Q: The target is a PAS domain-containing protein from Rhodospirillales: MPVTETLPDSLGLAAVRDRVAALTDLSMMREFCDFIIAGLDGRALPVYETIDLMKVPHLAPHIFVHDYRGGVERGMLVKFSGTAIDEHYGKVLQGRYVEEVYTGSDGPTHYFPLHYRAIAECRPFFARRSIVFDQGGPMERYKQSTTLYIPCSQDGRTANYGIGVVLFGSAGTETEALYLIL

The starting design is a 65-residue minibinder: DDEEREIAIEFLARIKDNNPKEFESIIELFADDDFEFFVEDNGDPDYYDVIVVSDKVVLIVEVRR

In silico complex, binder last:
Amino acid sequence: MPVTETLPDSLGLAAVRDRVAALTDLSMMREFCDFIIAGLDGRALPVYETIDLMKVPHLAPHIFVHDYRGGVERGMLVKFSGTAIDEHYGKVLQGRYVEEVYTGSDGPTHYFPLHYRAIAECRPFFARRSIVFDQGGPMERYKQSTTLYIPCSQDGRTANYGIGVVLFGSAGTETEALYLIL
Amino acid sequence: DDEEREIAIEFLARIKDNNPKEFESIIELFADDDFEFFVEDNGDPDYYDVIVVSDKVVLIVEVRR
């Protein structure tokens, strides 16, 4: 039997987890990292088909998955979208392309291009940004959105999917958007 | 560049005031690394970008004008 050791993951997810825990008090971000790390099974990248959201029912409403096998010409297909995300956008996102869905305040920002960059460079990103919600409400203004996005794979080698968690926080005033490519 | 350095100091001060945990994490990320700092004007009327790059990480902040 040849010596087969667990290869280091090509994303450095242990370091990503530690960095995320230092960046935010949102414990679900760390829990998401732990869930992805636990599922690596010695692979270089998380494998979409092996990700079992039933193991993390409290995170699943906040998780989304993009299928990027169609490349830039087709865009990112929403393969999965948790119920908390669908409720935020007021519609079912699964089966739609993100270019068709995320317009307006999410338009010409760094946020959507970073998803493509994460896949192309095989690097996770962390984002914290203010988004407009409830524009007609008496108490609305901005909601904080915190995202961690991790490249993943169909076969464990090629980054052609992305899995992320997004958490929507309490409203406040607009703050500068911060993006960190890990 | 002295102008870019002044912008960086203002940016860090805003982050420190608004989110001290992020501030400390950012400082730690770049403390022992060589990094490059850029200010990019993409034509957006409300924002410009502060970009900090090291071997390990890239930070992008959309800063209100």

Where do they meet?

A: The binder's third strand pairs with the target strand running from A177 to I181, beside target H110. Its second helix lies against target R19 and the stretch from A21 to D25. All structures and effects here are computed, not measured, and come from a model's assessment of the predicted interface. Each variant is compared with the parent, the best design so far.

Q: What does I60->W do?

A: It ranks lower. Binder I60, in the third strand, sits against target H110 and Y179. Tryptophan keeps those contacts and adds a hydrogen bond to H110, but binder D49 no longer rests against that histidine. The larger ring may crowd the site.

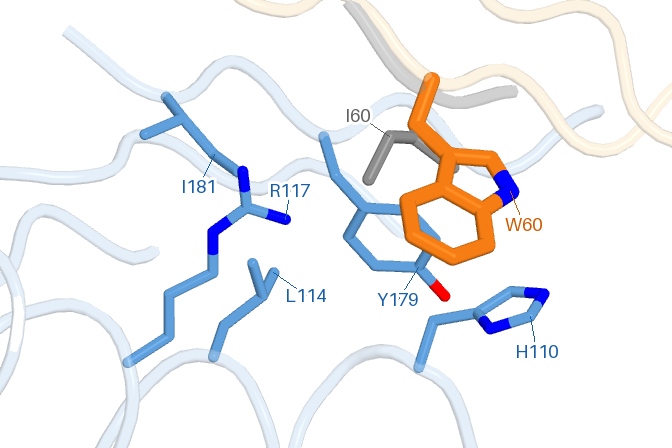
I60->W near target H110, Y179 and I181, with the old side chain gray, the new one orange and target residues blue. Dashes in these pictures mark polar contacts in a single prediction; the description keeps to bonds found in a majority of the models.

Q: And E62->Y, on the same strand?

A: This scores below the parent. Tyrosine preserves the backbone pairing with target A177 but loses glutamate's hydrogen bond to the H110 backbone and its contact with Y179. Binder K21 and I60 also lose contacts, so the ring seems to disturb the fit more widely.

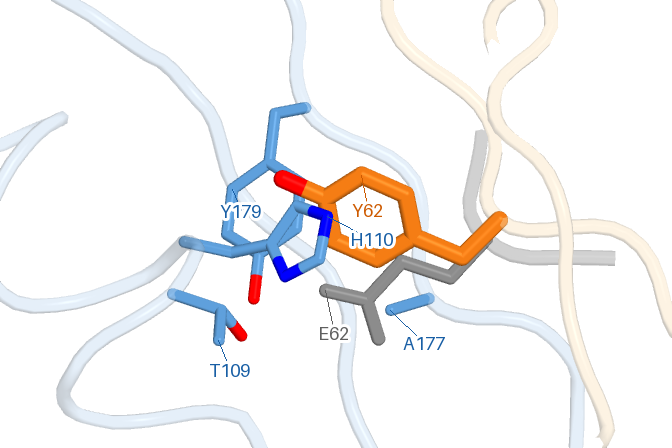
E62->Y with target T109, H110, A177 and Y179.

Q: How does V58->I/R64->N fare?

A: The ranking is about the same. Isoleucine pairs with and leans on target I181 just as valine does. Further along the third strand, asparagine gives up the salt bridge to target E174 and only grazes E176. That bridge looks dispensable, though the paired changes could offset each other.

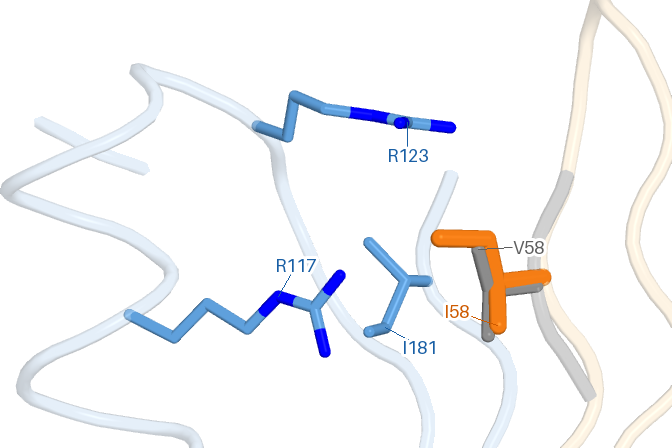
V58->I with target R117, R123 and I181.

Q: What about L29->K?

A: Predicted affinity is far lower, and the model cannot place the binder reliably. In the parent, this second-helix leucine nestles against target R19 and L180. Lysine would probably put a positive charge against a greasy surface and beside an arginine.

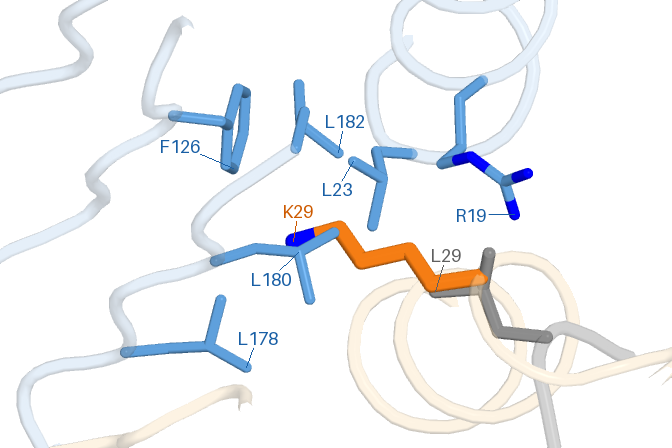
L29->K overlaid on the parent's pose, with target R19, L23, L178 and L180.

Q: What comes of G43->A?

A: It outperforms the parent in silico and is carried forward. Neither residue at this binder loop position touches the target consistently, so contacts do not explain the gain. Alanine might restrict the loop's flexibility.

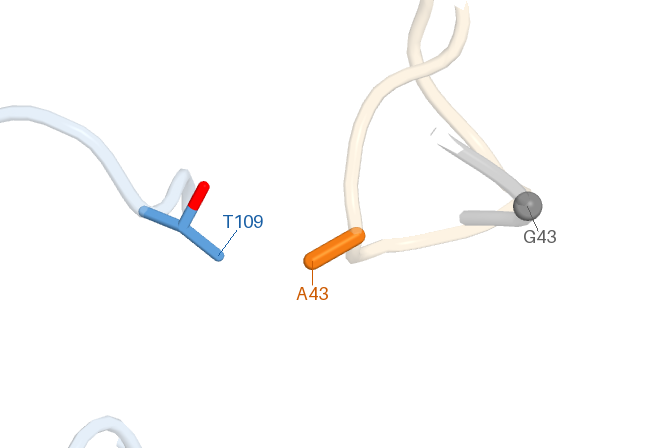
G43->A with target T109.

Q: How does I60->W behave with A43 present?

A: It is a much poorer predicted binder. Tryptophan still meets target H110 and Y179 and keeps the strand pairing, now without its hydrogen bond to H110. The contacts hardly account for so large a drop, but both backgrounds favor the smaller isoleucine.

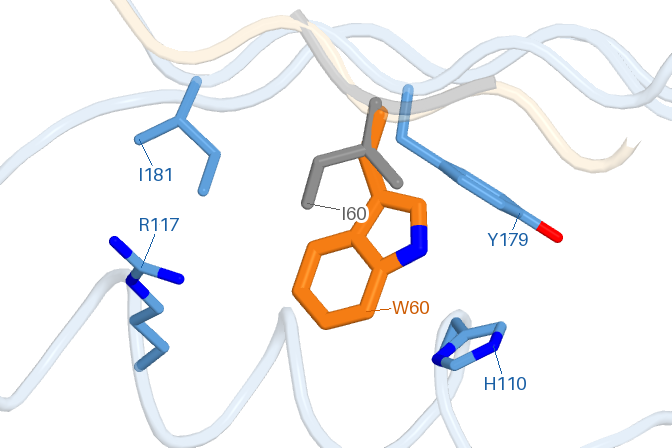
I60->W with target H110, R117, Y179 and I181.

Q: What happens with E22->H?

A: It scores level with the parent, which stays. This second-helix position trades its salt bridge with target R128 for a hydrogen bond to the target A22 backbone and contact with L23 and T24. Binder N19 picks up a hydrogen bond to R128, perhaps compensating.

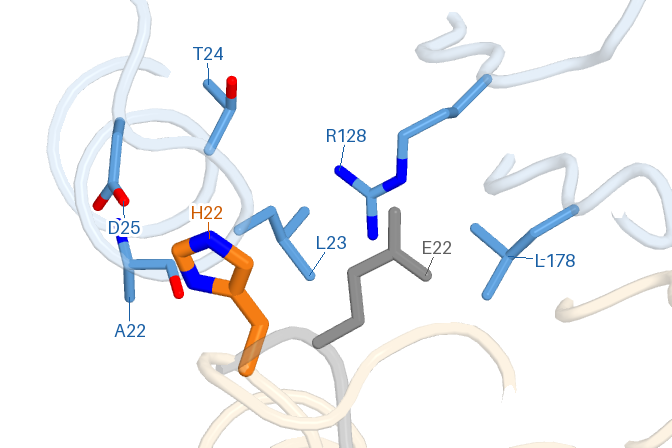
E22->H with target A22, L23, T24 and R128.

Q: And E62->A?

A: It ranks far lower. In this parent, glutamate hydrogen-bonds to target Y179 and the backbones of T109 and H110, and also lies against P108. Alanine retains only the backbone pairing with A177, which suggests that strand pairing needs support from the side chain here.

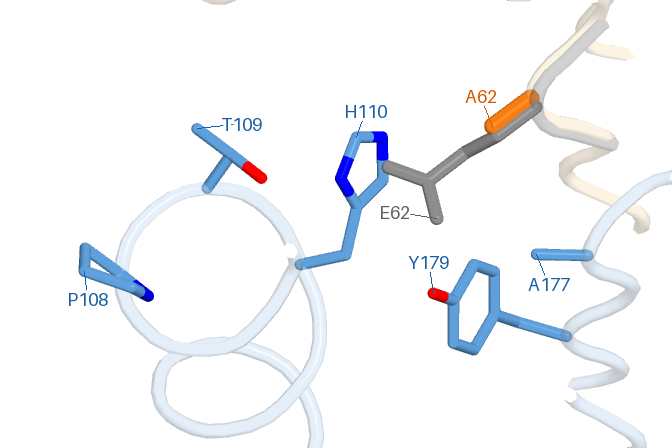
E62->A with target P108, T109, H110, A177 and Y179.

Q: What is the effect of E22->L?

A: The variant underperforms in silico. Leucine touches target L178 but loses the R128 salt bridge with no hydrogen bond to replace it. Since histidine is tolerated, the position seems to need a polar partner for the target more than a negative charge.

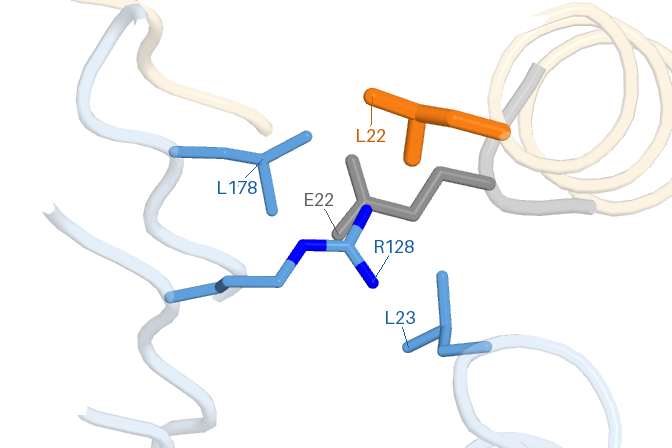
E22->L with target L23, R128 and L178.

Q: How about R14->I?

A: Predicted affinity is lower. Arginine reaches from the first helix to form a salt bridge with target E176, while the shorter, uncharged isoleucine makes no lasting contact. Binder V61 also loses touch with E176 and L178, and new contacts from binder N18, N19 and E22 apparently fall short of making up for this.

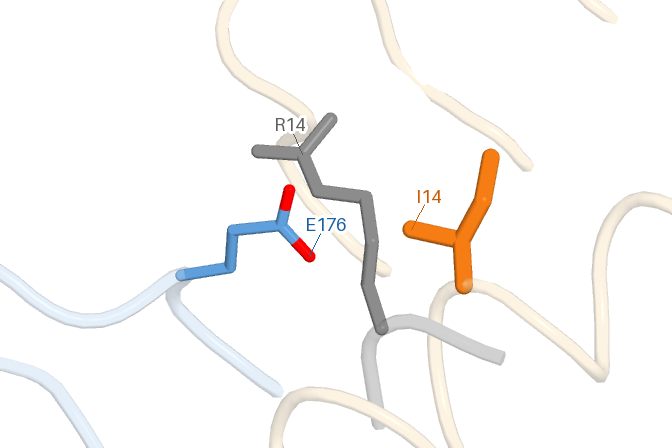
R14->I with target E176.

Q: What does I15->L/N18->R do?

A: It scores above the parent, so both first-helix changes are kept. I15 has no stable target contact, and leucine only brushes target R128. N18 hydrogen-bonds to target E176, whereas arginine just skims E174 and T175. A positive charge may suit that acidic loop, but these faint contacts explain little, and neither change can be credited alone.

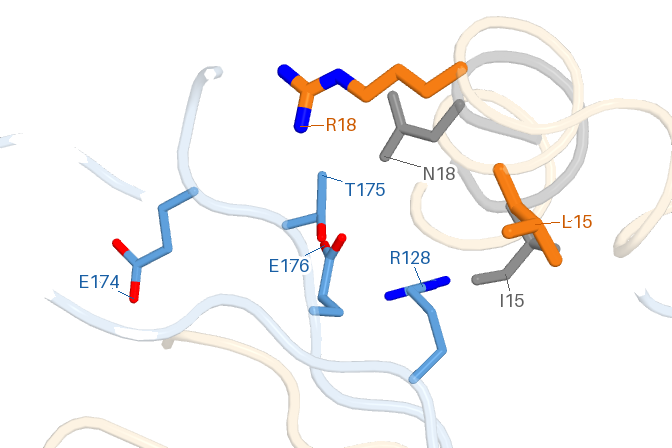
I15->L/N18->R with target R128, E174, T175 and E176.

Q: And K21->R?

A: The ranking holds roughly steady, and lysine stays. From the second helix, it hydrogen-bonds to the target A21 backbone and forms a salt bridge with D25. Arginine loses the bridge but adds hydrogen bonds to the backbones of target A22 and T24, seemingly an even trade.

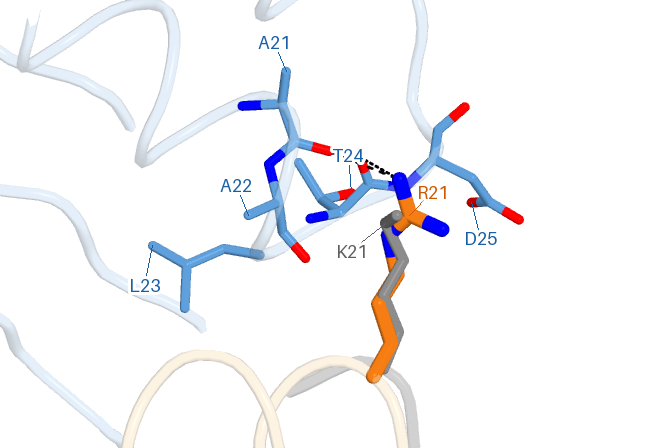
K21->R with the target stretch from A21 to D25.

Q: What about V58->E?

A: Predicted affinity is essentially unchanged, so valine remains. Glutamate keeps the pairing and contact with target I181 and adds a salt bridge to R117. The cost of stripping water from the charges may cancel that benefit.

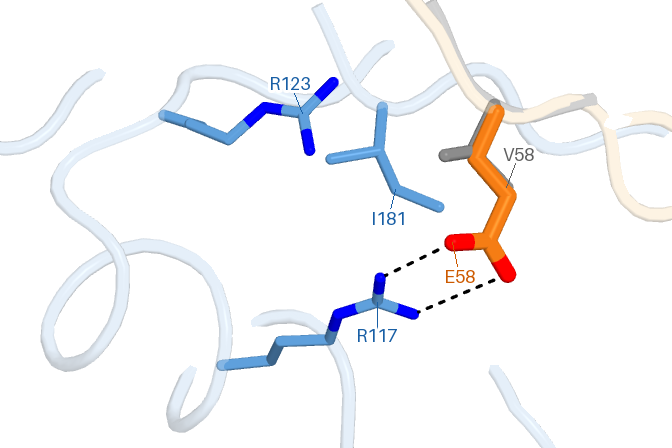
V58->E with target R117, R123 and I181.

Q: How does S25->A fare?

A: It is a better predicted binder and becomes the parent. Both residues sit against target A22 and L23, so the contacts alone show no reason. Alanine plausibly suits these nonpolar neighbors better than a hydroxyl does, and it generally stabilizes helices, here the binder's second.

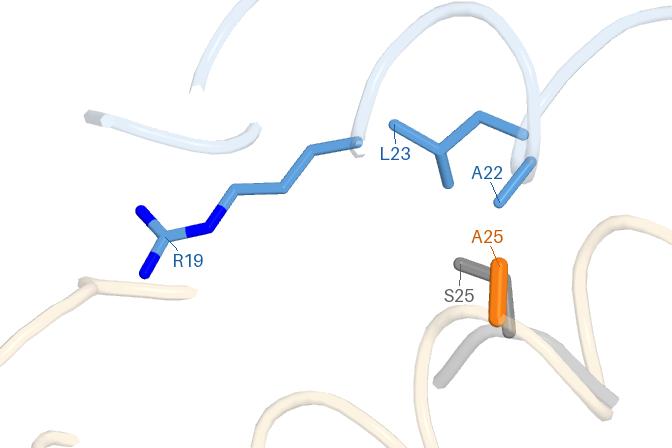
S25->A with target R19, A22 and L23.

Q: What does E62->I give?

A: It ranks below the parent. Isoleucine still contacts target H110, A177 and Y179 but cannot make glutamate's hydrogen bond to Y179. Binder I26 also loses target L178, and I60 loses H110. Taken with tyrosine and alanine, this suggests that filling the space does not replace the carboxylate.

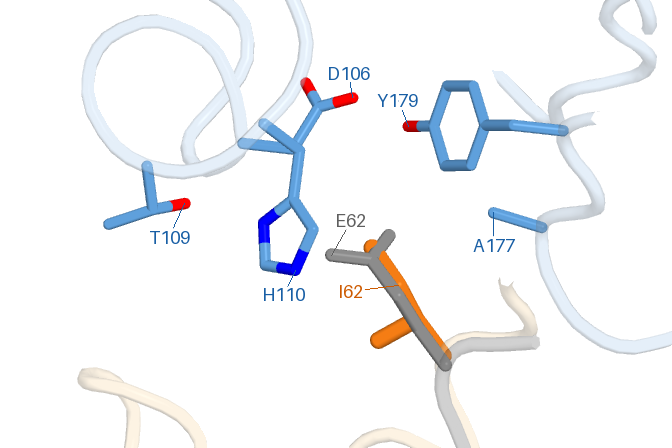
E62->I with target T109, H110, A177 and Y179.

Q: Which design is best overall?

A: The one carrying I15->L/N18->R/S25->A/G43->A, which ranks far higher than the start and has a confidently predicted interface: DDEEREIAIEFLARLKDRNPKEFEAIIELFADDDFEFFVEDNADPDYYDVIVVSDKVVLIVEVRR

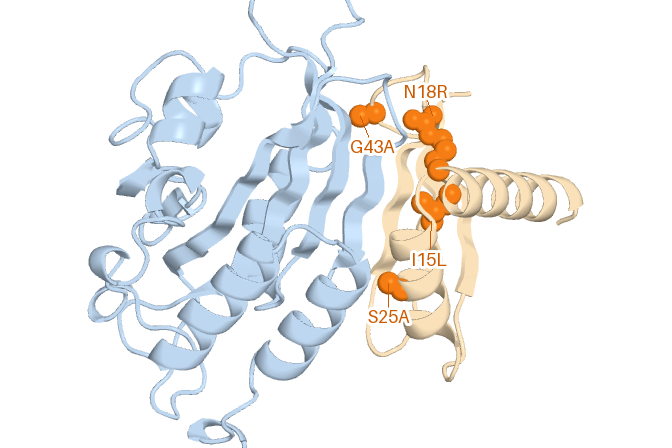
The final complex, with the target pale blue, the binder pale orange and side chains that differ from the start as orange spheres.

Q: What does this target want from a binder?

A: The predictions favor a strand paired with target A177 to I181, carrying isoleucine at binder position 60 and glutamate at 62, by target H110 and Y179. They also favor a helix with leucine at 29 against target R19 and L180, and a small nonpolar residue at 25 against A22 and L23. Around that core, they prefer binder R14 facing target E176, glutamate or histidine at 22, and lysine or arginine at 21. Position 58 is permissive. Binder A43 and the L15/R18 pair help for less clear reasons.

The changes to avoid are lysine at 29, tryptophan at 60, loss of the carboxylate at 62, and hydrophobic replacements at 14 or 22. An added hydrogen bond or salt bridge does not by itself raise predicted affinity.